Target, a PadR family transcriptional regulator from Faecalibaculum rodentium: MYENDLPLTESMFYILLALHEPRHGYAITQAVEQMTCSRVKLGAGTLYGALKTMQKKGWIEPCGEAPGSRGKKEYRLTREGSEVFEAETERMKEALKNAERVL

Starting nanobody: QVQLQESGGGLVQPGGSLRLSCAASGRTDGTISMSWFRQAPGKEREFVAVAIVAVGLTFYADSVQGRFTVSRDDAKNTVYLQMNSLKPEDTAVYYCAIRAPDGPRSLYTYWGQGTQVTVSS

Predicted complex (target, then binder):
Amino acid sequence: MYENDLPLTESMFYILLALHEPRHGYAITQAVEQMTCSRVKLGAGTLYGALKTMQKKGWIEPCGEAPGSRGKKEYRLTREGSEVFEAETERMKEALKNAERVL
Amino acid sequence: QVQLQESGGGLVQPGGSLRLSCAASGRTDGTISMSWFRQAPGKEREFVAVAIVAVGLTFYADSVQGRFTVSRDDAKNTVYLQMNSLKPEDTAVYYCAIRAPDGPRSLYTYWGQGTQVTVSS
Repeated sequence: MYENDLPLTESMFYILLALHEPRHGYAITQAVEQMTCSRVKLGAGTLYGALKTMQKKGWIEPCGEAPGSRGKKEYRLTREGSEVFEAETERMKEALKNAERVL
Repeated sequence: QVQLQESGGGLVQPGGSLRLSCAASGRTDGTISMSWFRQAPGKEREFVAVAIVAVGLTFYADSVQGRFTVSRDDAKNTVYLQMNSLKPEDTAVYYCAIRAPDGPRSLYTYWGQGTQVTVSS
């Protein structure tokens, strides 16, 4: 269903993963570093460029500012974003299964 | 469409442990995440922990990392929060939340009623 959108970049994959809970941009970076043991470190330009692209694709959307957030934007996954994430995980499972035929 | 019932709150001494449960009923298929939030008196509701369904991954707020563990029992449609090494600053009403489809294009956050946790000497 999302074949023209796959594969995702590594940055997009981990940002979508982190946004299974709504987060502002810095919190996204922290979650991605934690889950990848600091292998993936998103600079601000890379982060906000990817957020802009994925928002344009309809995979994420800004959500309401929490009181006291001091104007920090939070982002959340849309249903389309959750579906494209799941499609990418299935693509990776297939790739791994095929690779194991020669290992 | 989704109803959440928290339980397991109570009074505990510093250093103690509690296990919260949140049973989900109704249309829970398609759930993408199950979360815990807390709200102390006079403060904003804050994120505590989340379990991400598709990949079985969990995340925690920095303030609870290493002390709290979120887990799921899919057979019971239940998410748990194991809280160890409790501190007075963990005192709050704890809320369960799930994000799930609500219509063909929408995701919605469903909230429980909350359960009180009090950590006091």

The site was largely helical. In the starting model, the nanobody's CDR1 and framework met target His20 and Glu21, CDR2 lay against target Leu17, Met35 and Phe85, and CDR3 reached target Pro22, Thr78 and Arg79. Numbering runs sequentially along each chain, with no antibody scheme.

All structures and binding effects here came from computation, not experiment. Each step was compared with the parent, meaning the best design up to that point.

Step 1 changed binder Ile32 to Asp, Ile52 to Phe, Leu57 to Phe and Phe59 to Tyr, and came out far behind in the prediction. No reliable binding position emerged. The original side chains had rested against target Leu17, His20 and Met35. Added charge or aromatic bulk may have spoiled that largely nonpolar fit, but no single substitution could be blamed.

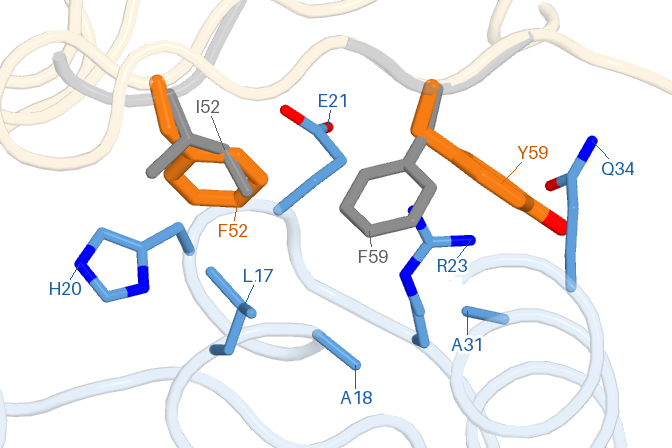
Binder Phe59 to Tyr and Ile52 to Phe, laid onto the parent's pose near target Leu17, His20 and Ala31, with old side chains gray, new ones orange and target residues blue. Dashes in these pictures mark polar contacts in a single prediction; some don't hold up in repeat predictions, and the text doesn't count them.

Step 2 combined Val53 to Trp, Thr58 to Pro, Arg99 to Leu and Asp102 to Tyr. Predicted affinity fell sharply, and the complex could not be modelled with confidence. Of these binder residues, only Arg99 had made steady contact, with target Pro22. Proline cannot donate a backbone hydrogen bond, so one possibility is that it disturbed CDR2 itself.

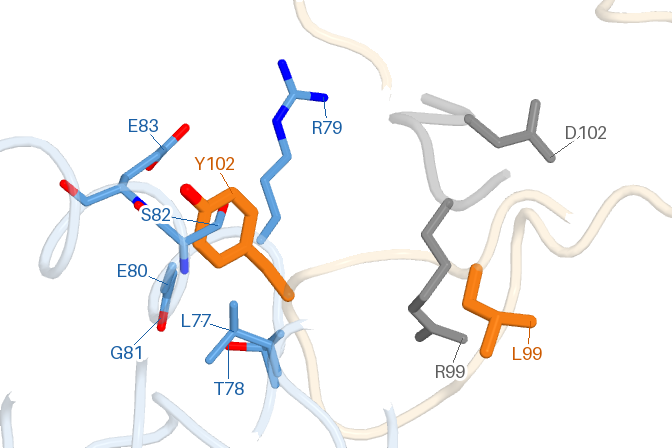
Binder Arg99 to Leu and Asp102 to Tyr, overlaid on the parent's pose, with target Leu77 through Glu83.

With Ser35 to Asp, Phe59 to Leu, Pro101 to Leu and Leu107 to Arg in step 3, the modelled interface deteriorated badly. The nanobody's placement became uncertain. Binder Ser35 had hydrogen-bonded to target Glu21, and Pro101 and Leu107 had lain against target Arg79. The new Asp and Arg would each have faced a like charge, a plausible source of trouble.

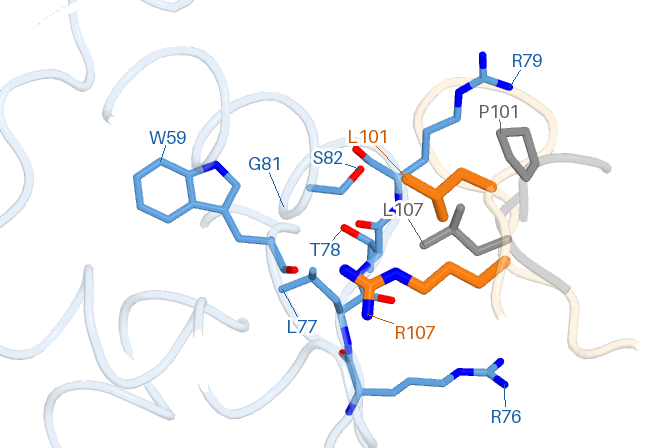
Binder Leu107 to Arg and Pro101 to Leu, overlaid on the parent's pose, near target Arg76 through Arg79.

Step 4 paired Phe59 to Trp with Arg99 to Leu and came out ahead in the prediction, becoming the parent. Binder Trp59 kept the contact with target Met35, offering a broader ring. Arg99 had touched target Pro22 while sitting near the like-charged target Arg76, whereas Leu99 settled against target His20. Relief of that repulsion may have helped, though the two substitutions were not separated.

The pose also shifted. Binder Ile52 traded target Leu17 for Phe85, and Ala54 and Val55 gained contact with target Glu86. Binder Ile32 and Phe47 lost their packing against target His20 and Glu21, respectively.

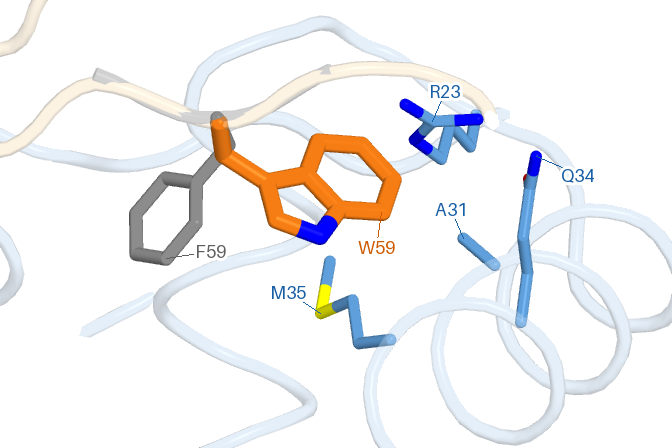
Binder Phe59 to Trp, with the old binder laid onto the new pose, beside target Ala31, Gln34 and Met35.

Step 5, Ala54 to Lys, left predicted affinity about level, and the parent stayed. Both binder side chains rested against target Glu86. Lysine beside glutamate looks attractive, but no salt bridge appeared, and exposed charges often gain little from pairing because water already solvates them well.

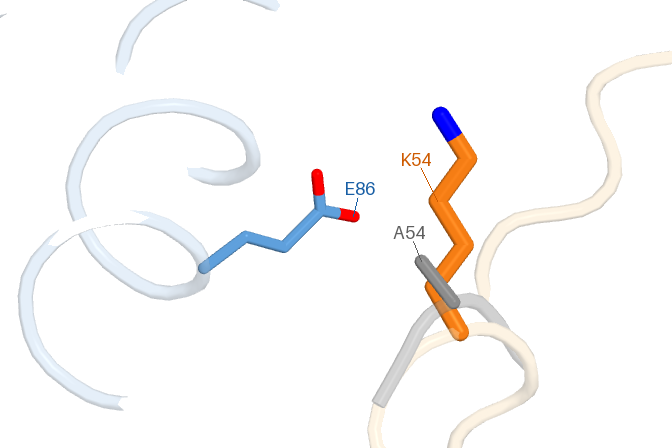
Binder Ala54 to Lys beside target Glu86.

In step 6, Val55 to Leu and Thr109 to Val decreased predicted affinity. Binder Val55 had touched target Glu86 and Thr89, and its backbone had hydrogen-bonded to target Lys93. Leu55 kept only Thr89, suggesting that the longer side chain fitted less well. Binder Val109 pressed more firmly on target Pro22, and new contacts formed with target Glu21 and Gln34. However, binder Ile52 lost target Phe85, and Arg105 lost its backbone hydrogen bond with target Arg79.

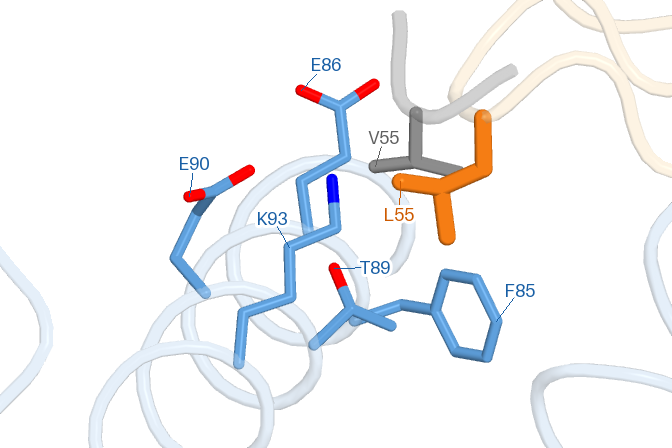
Binder Val55 to Leu among target Glu86, Thr89 and Lys93.

Step 7 made Ser33 to Tyr and Leu107 to Gln, and finished far behind in the prediction. No dependable pose was found. Binder Ser33 had only grazed target His20, while Leu107 had covered target Leu77, Thr78 and Arg79. Crowding from the tyrosine or loss of nonpolar packing with the glutamine could have been responsible.

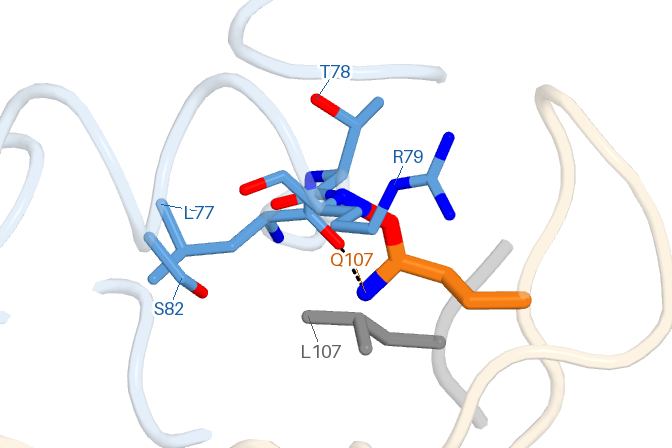
Binder Leu107 to Gln near target Leu77, Thr78 and Arg79.

Ile32 to His, Pro101 to Asp, Leu107 to Glu and Thr109 to Met made up step 8, and predicted affinity dropped steeply. The model gave no trustworthy arrangement of the two proteins. Binder positions 32 and 109 had made only light contact, but Pro101 and Leu107 had both leaned on target Arg79. Acids might seem natural partners for it, yet an arginine also offers a nonpolar stem, which may have been what mattered here.

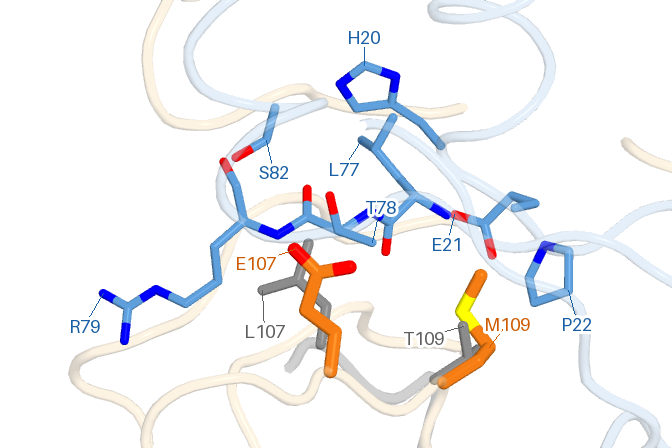
Binder Leu107 to Glu and Thr109 to Met, overlaid on the parent's pose, near target Pro22 and Leu77 through Arg79.

Step 9 changed only Val50 to Leu, and the modelled interface improved, so this became the parent. In the shifted pose, binder Val50 had no steady target contact. Leucine, one carbon longer, reached target His20, probably filling a gap beside the ring that binder Ile52 and Leu99 also touched. Here the gain belonged to a single substitution.

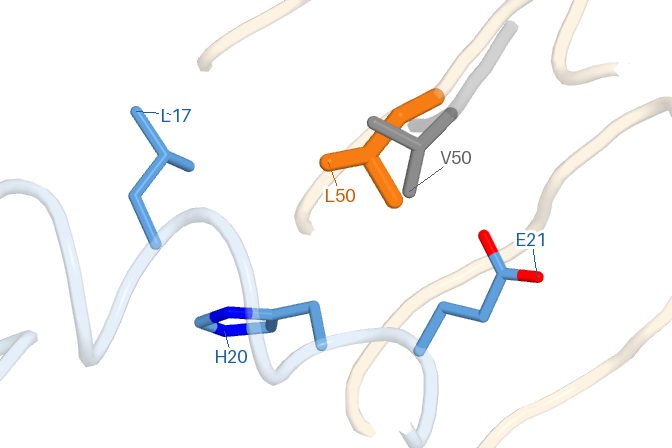
Binder Val50 to Leu near target Leu17, His20 and Glu21.

Step 10 combined Ala54 to Lys with Arg105 to His and roughly tied with the parent in the prediction, so neither was kept. Binder Lys54 again touched target Glu86. His105 preserved the backbone hydrogen bond with target Arg79 and added both packing and a hydrogen bond with target Glu80, without evident benefit.

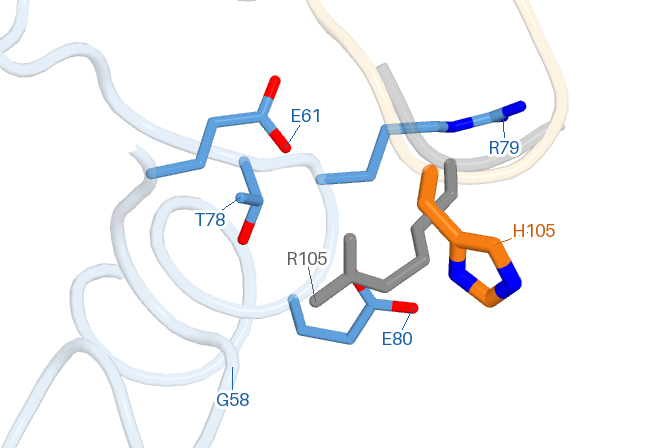
Binder Arg105 to His near target Arg79 and Glu80.

Predicted affinity decreased in step 11, which changed Ile52 to Thr and Tyr108 to Asp. Binder Ile52 had spanned target His20 and Phe85, whereas the smaller, more polar threonine only brushed them. Binder Val55 picked up target Glu90, and position 108 had no steady contact in either form. Weaker packing at 52 was the likelier cause, although an indirect effect of Asp108 remained possible.

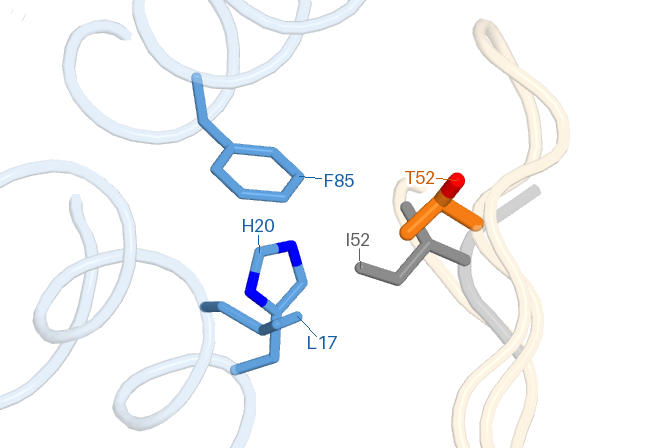
Binder Ile52 to Thr near target Leu17, His20 and Phe85.

Step 12 tested Arg105 to His alone, with essentially no change in predicted affinity and no new parent. The binder's backbone bond to target Arg79 persisted, and the contacts with target Glu80 reappeared. A new hydrogen bond can merely replace one made with water, which may be why it added so little.

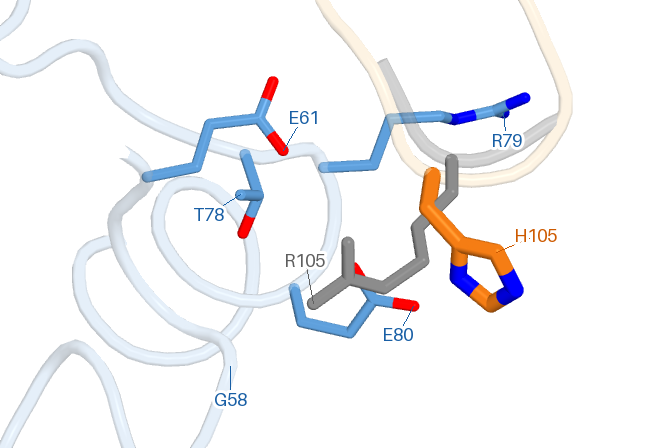
Binder Arg105 to His with target Thr78, Arg79 and Glu80.

Step 13 brought Ile32 to Val, Leu99 to Phe, Pro104 to Leu and Ser106 to Val, and the modelled interface deteriorated greatly. Some contacts grew: binder Phe99 reached target Pro22 and Leu77 as well as His20, Val32 added target His20 to Ser82, and others formed elsewhere. But the hold on target Arg79 loosened. The backbone hydrogen bonds from binder positions 104 and 105 disappeared, as did packing by Leu107, and binder Val55 lost its bond to target Lys93. Replacing the rigid proline or enlarging its neighbors may have reshaped CDR3.

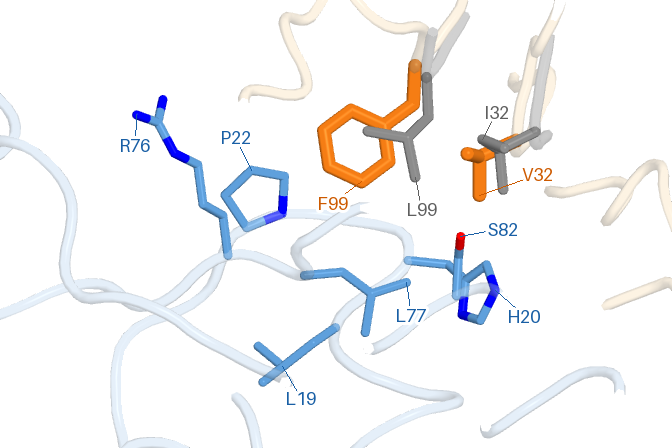
Binder Leu99 to Phe and Ile32 to Val near target His20, Pro22, Leu77 and Ser82.

Ser106 to Thr, in step 14, made no appreciable difference to the prediction and was not kept. Both binder residues only skimmed target Glu61, Arg76 and Arg79, so the extra methyl group apparently found little to pack against.

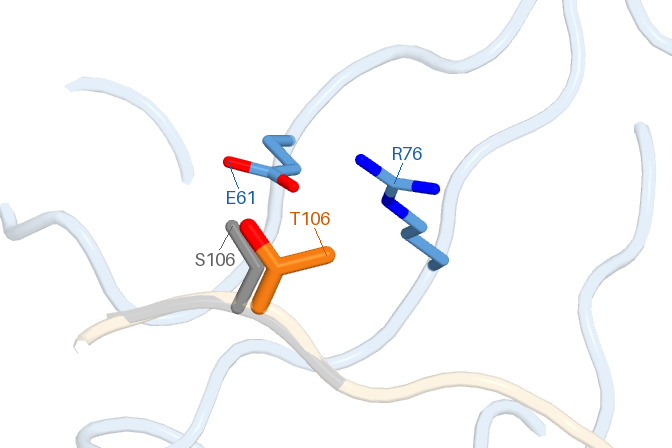
Binder Ser106 to Thr near target Glu61 and Arg76.

In step 15, Ser33 to His by itself caused a large decrease in predicted affinity. No convincing pose remained, even though binder Ser33 had made only faint contact with target His20. Together with the tyrosine in step 7, this suggested that there was no room for a ring. A residue with little contact can still need to be small.

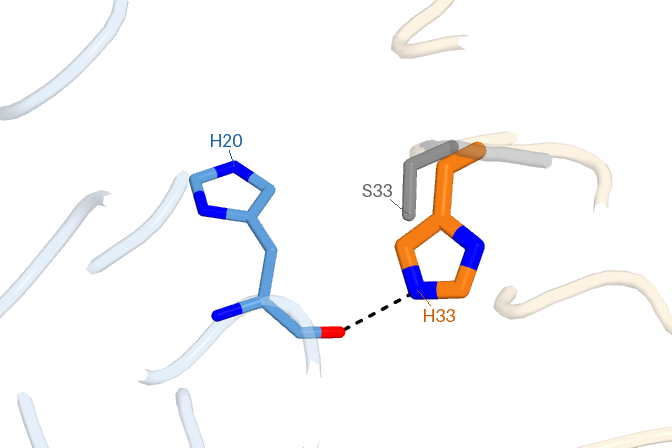
Binder Ser33 to His beside target His20.

Step 16 changed Ile52 to Leu, Val55 to Thr, Ser106 to Asp and Leu107 to Gly, and fell far behind in the prediction. The nanobody could not be placed reliably. Three packing residues had changed together: Ile52 against target His20 and Phe85, Val55 against target Glu86 and Thr89, and Leu107 against target Leu77 through Arg79. Glycine removed a side chain outright, but its share of the loss was unknown.

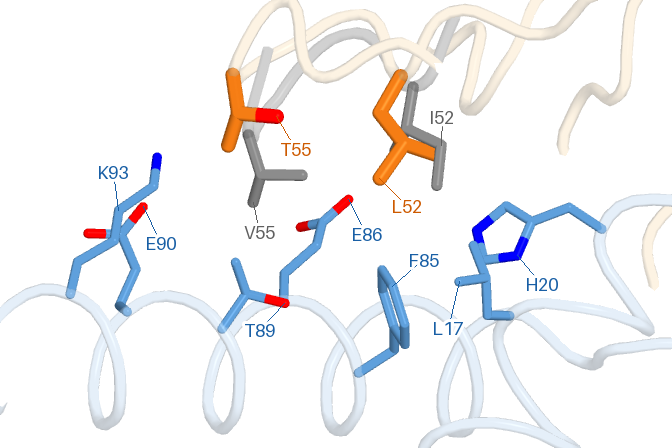
Binder Val55 to Thr and Ile52 to Leu, overlaid on the parent's pose, near target His20, Phe85, Glu86 and Thr89.

Step 17 paired Trp59 to Phe with Leu107 to Val, and the modelled interface deteriorated. Binder Trp59 had lain against target Gln34 and Met35, while Phe59 touched target Leu17 instead. Val107 retained the same three target partners as leucine, though perhaps less snugly. Either reduction in size could have contributed.

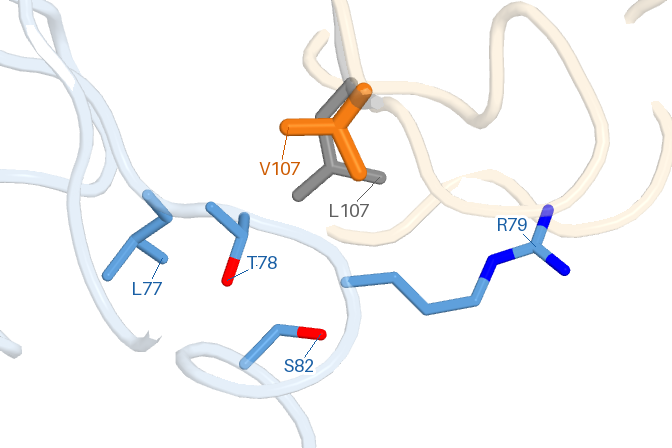
Binder Leu107 to Val against target Leu77, Thr78 and Arg79.

With Ser106 to Gly and Leu107 to Val in step 18, predicted affinity decreased heavily. Binder Gly106 kept only a faint contact with target Arg79, Val107 no longer reached target Leu77, and Val55 lost its backbone bond to target Lys93. A more flexible loop carrying a shorter side chain may have anchored the nanobody less firmly.

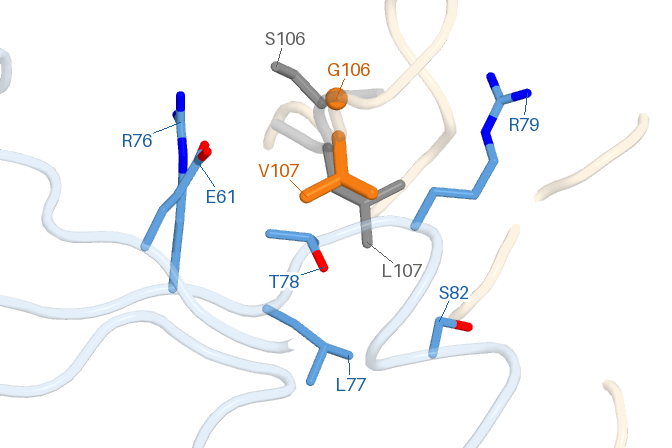
Binder Leu107 to Val and Ser106 to Gly near target Arg76 through Arg79.

Step 19 combined Thr31 to Ile, Ala54 to Lys, Leu57 to Ile and Arg105 to His. It came out ahead in the prediction, and all four were kept. Binder Leu57 had touched target Leu17, whereas Ile57 joined Ile52 against target Phe85. Position 31 had no steady contact before or after. Binder Lys54 and His105 made their familiar contacts with target Glu86, Arg79 and Glu80. Since that pair had been neutral in step 10, the repacking at 57 was a reasonable explanation, but it was never isolated.

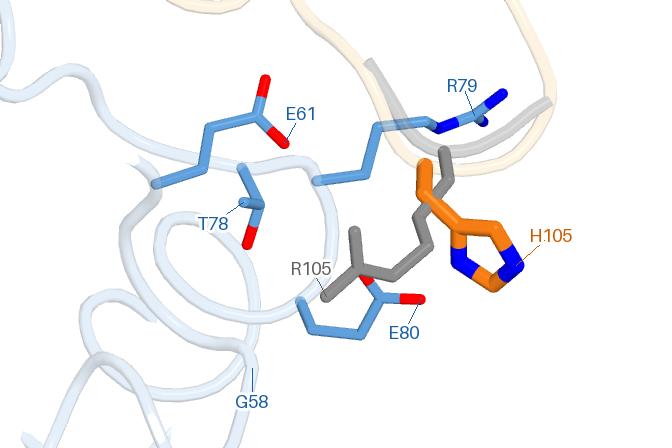
Binder Arg105 to His beside target Arg79 and Glu80.

That design was the best overall, far ahead of the start in the prediction, with a moderately confident modelled interface. It carried Thr31 to Ile, Val50 to Leu, Ala54 to Lys, Leu57 to Ile, Phe59 to Trp, Arg99 to Leu and Arg105 to His.

Its sequence: QVQLQESGGGLVQPGGSLRLSCAASGRTDGIISMSWFRQAPGKEREFVALAIVKVGITWYADSVQGRFTVSRDDAKNTVYLQMNSLKPEDTAVYYCAILAPDGPHSLYTYWGQGTQVTVSS

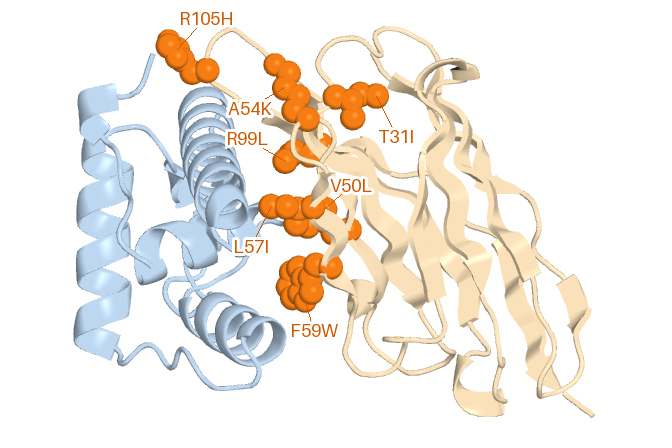
The whole final complex, with the target pale blue, the binder pale orange and side chains that differ from the start as orange spheres.

For this target, the predictions favor closely fitted nonpolar side chains supported by backbone hydrogen bonds. Target His20 and Phe85 are covered by aliphatic binder residues: Leu50, Ile52 and Leu99 on the histidine, and Ile52 and Ile57 on the phenylalanine. Leu50 has the most direct support. Binder Trp59 supplies a broad ring against target Ala31, Gln34 and Met35, while the compact Val55 meets target Glu86 and Thr89 and bonds through its backbone to Lys93. Around target Arg79, the favored CDR3 keeps Pro101, Leu107 and the backbone bonds from positions 103 and 105.

The predictions argue against a ring at binder position 33. They also discourage shrinking Leu107, making it or Ile52 polar, and lengthening Val55, although those changes were only tested alongside others. Extra polar partners for target Glu80 and Glu86 were tolerated, but gave no predicted gain by themselves.